# Fitting an antibody to a charged face of CopC

An arginine-rich surface poses a chemical problem: its charges are costly to remove from water, yet its long side chains and the leucines among them offer nonpolar area worth covering. The bacterial copper resistance protein CopC presents such a site, spread over strands and loops. Every structure and binding effect described here is a computational prediction, not a measurement.

Target sequence: MTAIAVTLITIPRVASAHAVLMRSLPAANSTVHGPDVPVTIQFNSRVDSARSTLLLSMPGGEAKPLVLEKQTAPDTLTTHATQLTPGKYAIRWQVLATDGHITRGQISFAVQ

Starting antibody Fv: VH: EVQLVESGGGLVQPGGSLRLSCAASGYTSSTYTINWVRQAPGKGLEWVGDINIDNGYTNYNQNFKDRFTISRDKSKNTAYLQMNSLRAEDTAVYYCARAETSEDLLNVILYWGQGTLVTVSS VL: DIQMTQSPSSLSASVGDRVTITCRASESISWFGINYLNWFQQKPGKAPKLLIYSASRLQSGVPSRFSGSGSGTDFTLTISSLQPEDFATYYCHQGNDFPWAFGQGTKVEIK

The prefixes H: and L: mark the antibody's heavy and light chains, each numbered sequentially; residues without a prefix belong to the target. At the start, H:D50 forms a salt bridge with R51, H:Y57 rests against R46 and D48, and L:W31 lies across the strands. Each candidate is built from the best design so far and compared with it.

## The heavy chain beside D48 and A50

The first candidate combines H:N55Y in CDR-H2 with H:N107G in CDR-H3. H:N55 only grazes D48, and H:N107 brushes T53 and Q94. Predicted affinity is much lower, and neither edit is kept. The complex cannot be modelled reliably, so the loss cannot be traced to either the bulky ring or the flexible glycine.

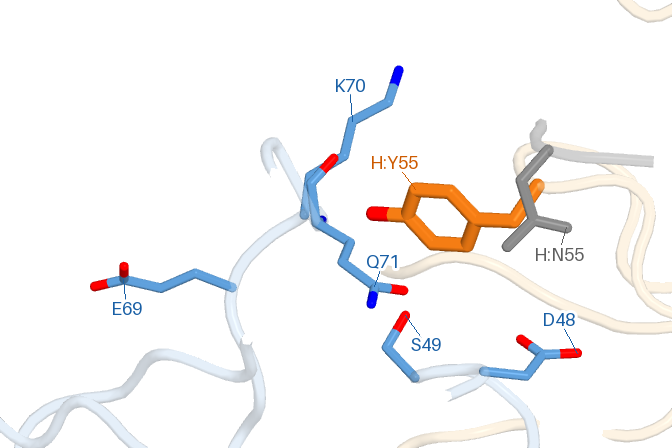
H:N55Y near D48 and Q71, overlaid on the earlier pose, with the old side chain gray, the new one orange and target residues blue. In every panel, a dashed line is a polar contact in that particular model; the text counts only contacts that most of the models share.

Next, H:N55I alone replaces the polar amide at the edge of D48 with a branched hydrocarbon. This is predicted to destabilize the complex strongly, and the asparagine stays. No dependable pose emerges to explain why.

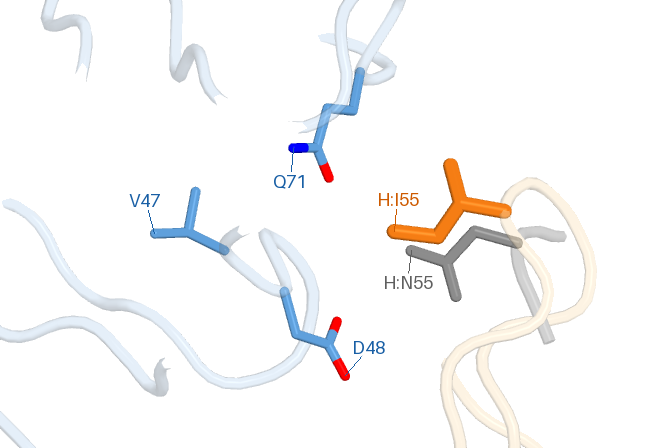
H:N55I beside V47, D48 and Q71.

In CDR-H1, H:T31Y enlarges a threonine that sits against A50. The modelled interface deteriorates, and the edit is dropped. The tyrosine's placement is uncertain, though a large ring may fit poorly where a compact side chain suffices.

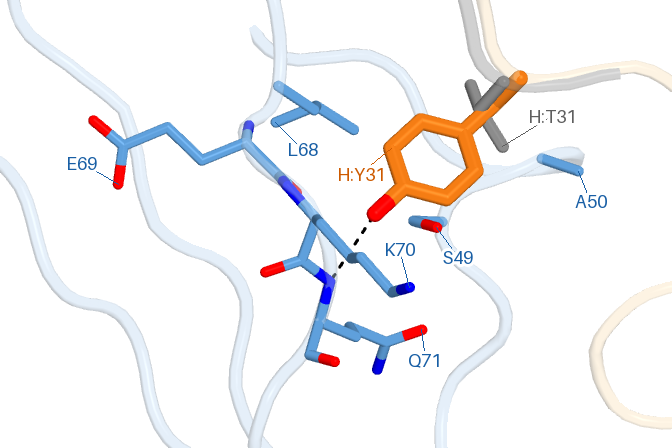
H:T31Y near S49, A50 and K70.

## Around R51 and R46

The next candidate pairs H:N107P with L:F98D. H:N107 still only skims T53 and Q94, while L:F98, in CDR-L3, leans on R51 and L96. Together the edits are expected to enhance affinity, and both are carried forward.

L:D98 forms a salt bridge with R51, contacts L96 and G100, and makes a backbone-to-backbone hydrogen bond with G100. H:P107 lightly touches A50 and R51. Elsewhere, the backbones of H:T58 and H:L105 gain hydrogen bonds to R46 and T53 respectively, while H:T33 stops packing against R51 and L:N96 loses a hydrogen bond to R104. Charge pairing is a plausible benefit, as is a proline-stiffened loop, but their contributions cannot be separated.

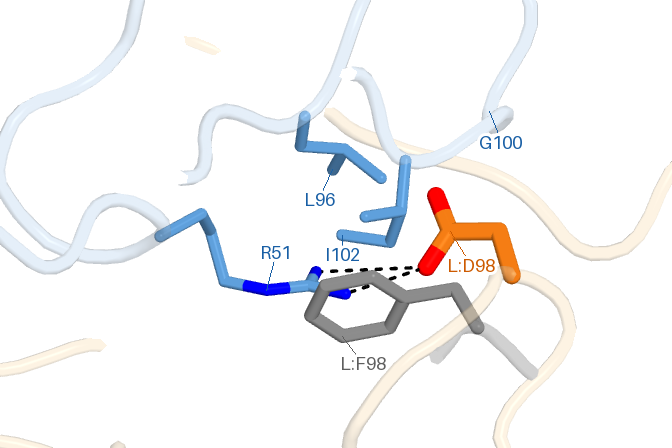
L:F98D among R51, L96, G100 and I102.

H:Y57K puts a flexible, positive side chain in place of a ring that now covers R46, D48 and P74. Predicted affinity falls sharply, so the tyrosine remains. No trustworthy pose results; lysine might pair with D48, but it also brings like charge toward R46 and lacks a flat face.

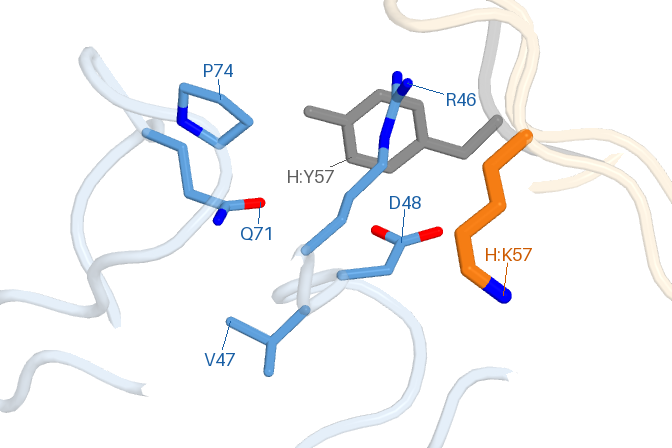
H:Y57K near R46, D48 and P74.

H:Y57A trims the same ring to a methyl group. This too is expected to reduce affinity greatly and is set aside, again without a reliable pose. Since both a charged and a small neutral replacement fare badly, the loss of the tyrosine's broad surface is the likeliest shared cause.

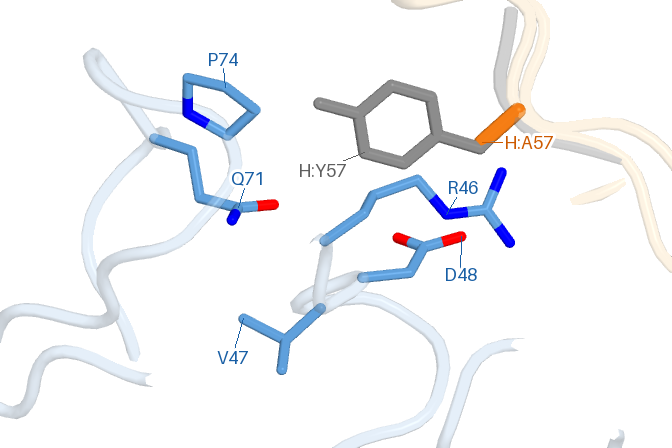
H:Y57A near R46, D48 and P74, overlaid on the earlier pose.

## CDR-H3 along T53

H:L105G removes a side chain that nestles against P65, L66 and V67, at a position whose backbone hydrogen-bonds to T53. The edit is predicted to stabilize the complex and joins the best design so far. The side-chain packing disappears, but the backbone bond survives, and L:Y36 gains a hydrogen bond to T53. Removing bulk may let both chains settle better around that threonine.

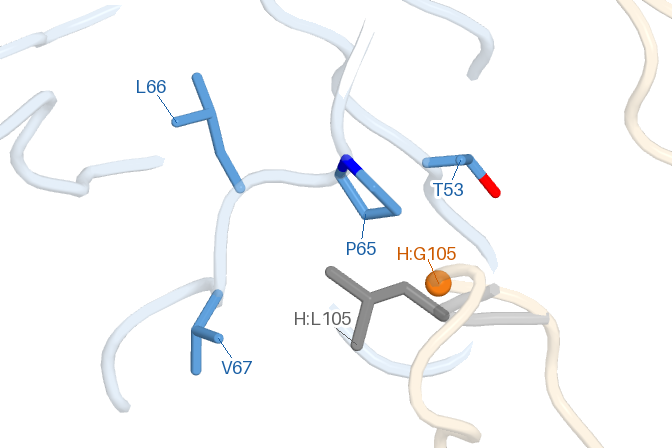
H:L105G beside T53, P65, L66 and V67.

With H:G105M, a long, flexible side chain replaces the glycine, whose contact is its backbone bond to T53. Predicted affinity is lower, and glycine is retained. Methionine keeps that bond and reaches P65, L66 and V67, as leucine did, but the bond between L:Y36 and T53 is lost. Covering this patch apparently does not repay the poorer fit nearby.

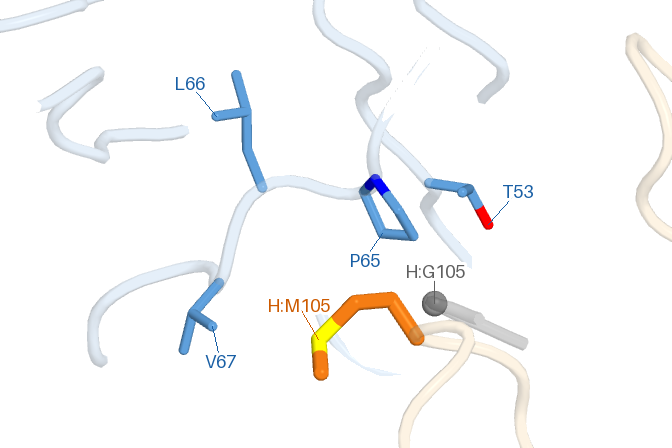
H:G105M beside T53, P65, L66 and V67.

## CDR-L3 against R51

L:W100T shrinks a tryptophan that lies against R51. The modelled interface deteriorates markedly, and the candidate is discarded. Threonine hardly reaches the arginine. Although L:N96 regains its bond to R104, H:T58 and H:N59 lose their hydrogen bonds to R46, and H:Y57 leaves P74. An indole suits arginine's flat, cationic group, and here it may also brace the neighbouring heavy-chain loop.

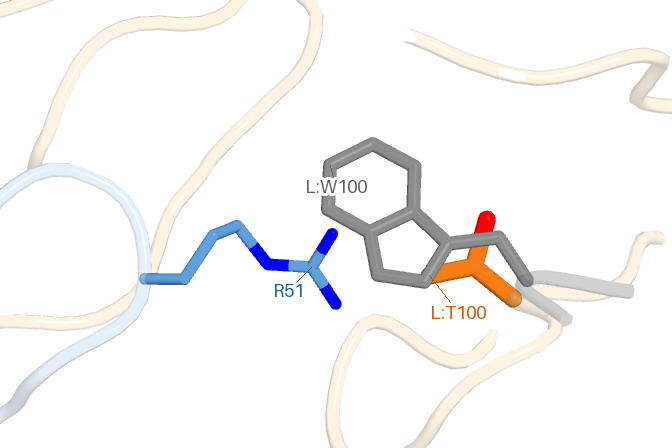
L:W100T next to R51.

L:D98H exchanges the aspartate that pairs with R51 and bonds to the G100 backbone for a mostly neutral ring. A large drop in predicted affinity follows, so aspartate stays. Histidine still touches R51, L96 and G100 and hydrogen-bonds to R51, but the salt bridge and backbone bond vanish, as does the bond from H:N59 to R46. This suggests that negative charge matters here beyond polarity alone.

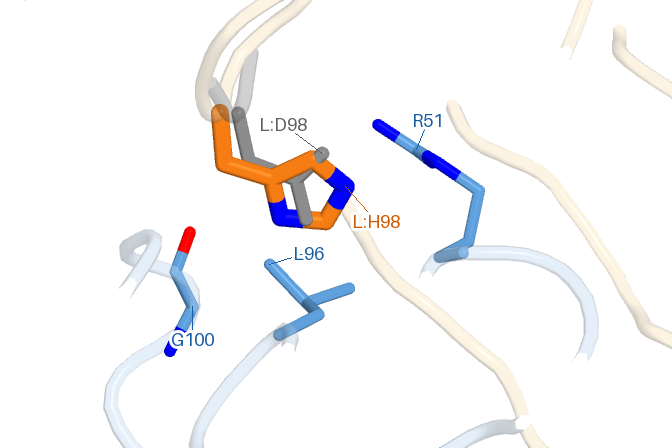
L:D98H among R51, L96 and G100.

## The loops facing Q71, H101 and T53

H:N55I is now tested in the current background, where the asparagine hydrogen-bonds to Q71. Predicted affinity is higher, and the edit is adopted. Isoleucine rests against Q71, H:T31 regains contact with A50, H:Y57 bonds to the P74 backbone, and L:D97 bonds to H101. An unfavorable approach between H:K74 and K70 also disappears. The same edit was strongly disfavored in the starting design, so the intervening changes have probably repositioned this loop: an edit's value depends on its background.

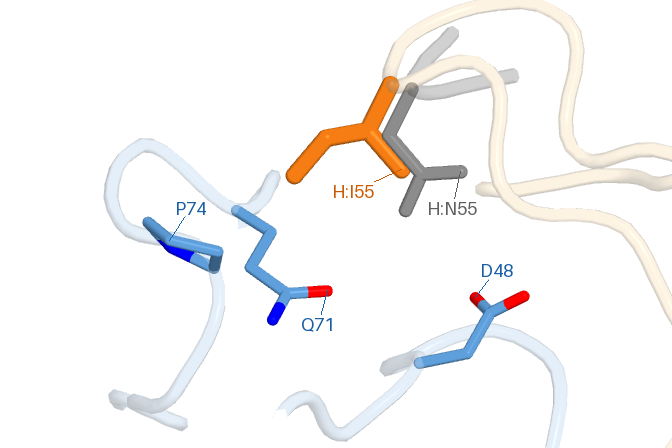
H:N55I near D48, Q71 and P74.

L:D97L puts a hydrocarbon in place of the aspartate that hydrogen-bonds to H101 and touches I102. It is predicted to destabilize the complex severely and is not kept. Leucine preserves the I102 contact but cannot bond to H101. L:D98 also loses its backbone bond to G100, and H:N52 its packing against D48. The aspartate likely helps hold CDR-L3 in register.

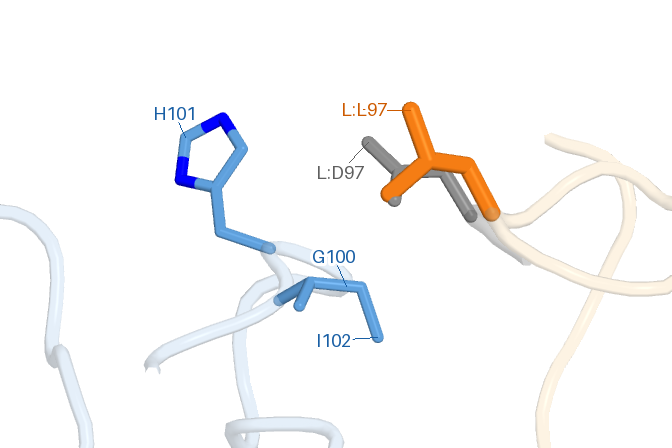
L:D97L beside G100, H101 and I102.

H:G105N adds a polar side chain where the glycine backbone bonds to T53. This is expected to reduce affinity substantially, and glycine remains. Asparagine contacts R51 and hydrogen-bonds to T53 and the S52 backbone. However, the original backbone bond is gone, H:N52 loses packing against D48, and H:Y57 loses its V47 contact and its bond to P74. Like leucine and methionine, it seems to gain local contacts at the expense of the wider fit.

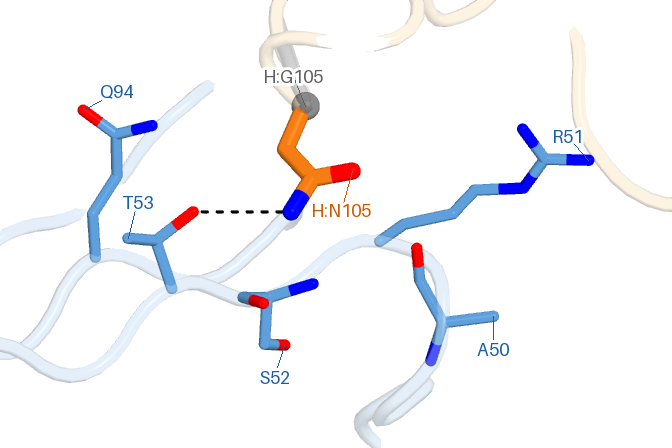
H:G105N near R51, S52 and T53, with the earlier binder overlaid on the new pose.

H:L106P alters a leucine that makes only glancing contact with T53. The modelled interface becomes much worse, and the edit is rejected. Proline touches T53 just as lightly, but neighbouring H:G105 loses its backbone bond to that residue, probably because the rigid ring constrains the loop.

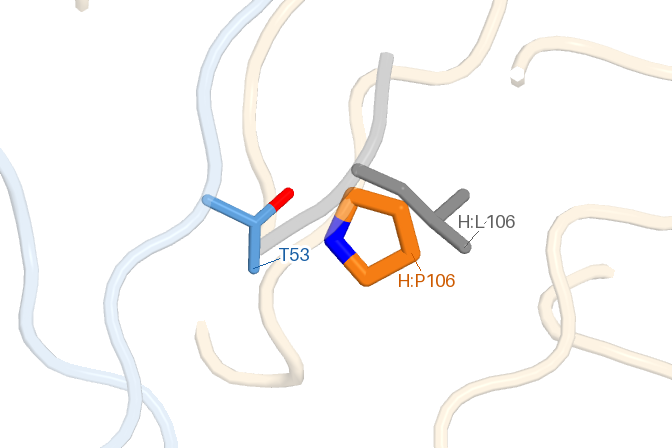
H:L106P next to T53.

## What CopC wants from a binder

The best design overall carries H:N55I, H:L105G, H:N107P and L:F98D, with a confidently modelled interface and much higher predicted affinity than the start.

Final antibody Fv: VH: EVQLVESGGGLVQPGGSLRLSCAASGYTSSTYTINWVRQAPGKGLEWVGDINIDIGYTNYNQNFKDRFTISRDKSKNTAYLQMNSLRAEDTAVYYCARAETSEDGLPVILYWGQGTLVTVSS VL: DIQMTQSPSSLSASVGDRVTITCRASESISWFGINYLNWFQQKPGKAPKLLIYSASRLQSGVPSRFSGSGSGTDFTLTISSLQPEDFATYYCHQGNDDPWAFGQGTKVEIK

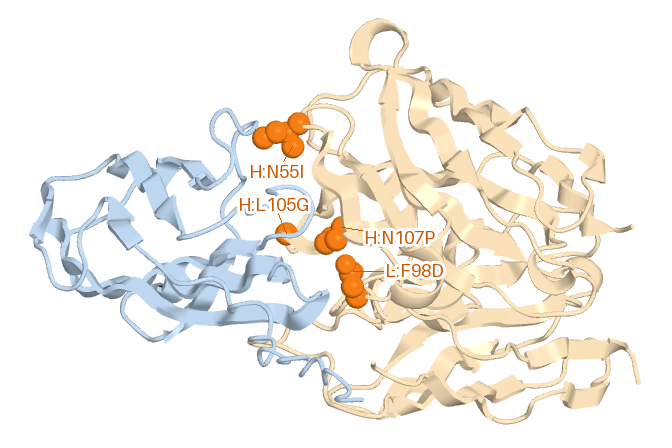
The final complex, with the target pale blue, the binder pale orange and side chains that differ from the start shown as orange spheres.

The predictions favor surrounding R51 with carboxylates, H:D50 and L:D98, and the aromatic face of L:W100. They favor tyrosine at H:57 across R46, D48 and P74, aspartate at L:97 facing H101, and a compact residue at H:31. Isoleucine at H:55 suits Q71, but only in the later background. L:W31 and L:F32 cover the strands around L55 and R92, although no edit tests them.

Along T53, the models prefer glycine at H:105, with hydrogen bonds from its backbone and from L:Y36. They argue against bulk at H:105, proline at H:106, replacing the aromatics at H:57 and L:100, and neutralizing either CDR-L3 aspartate.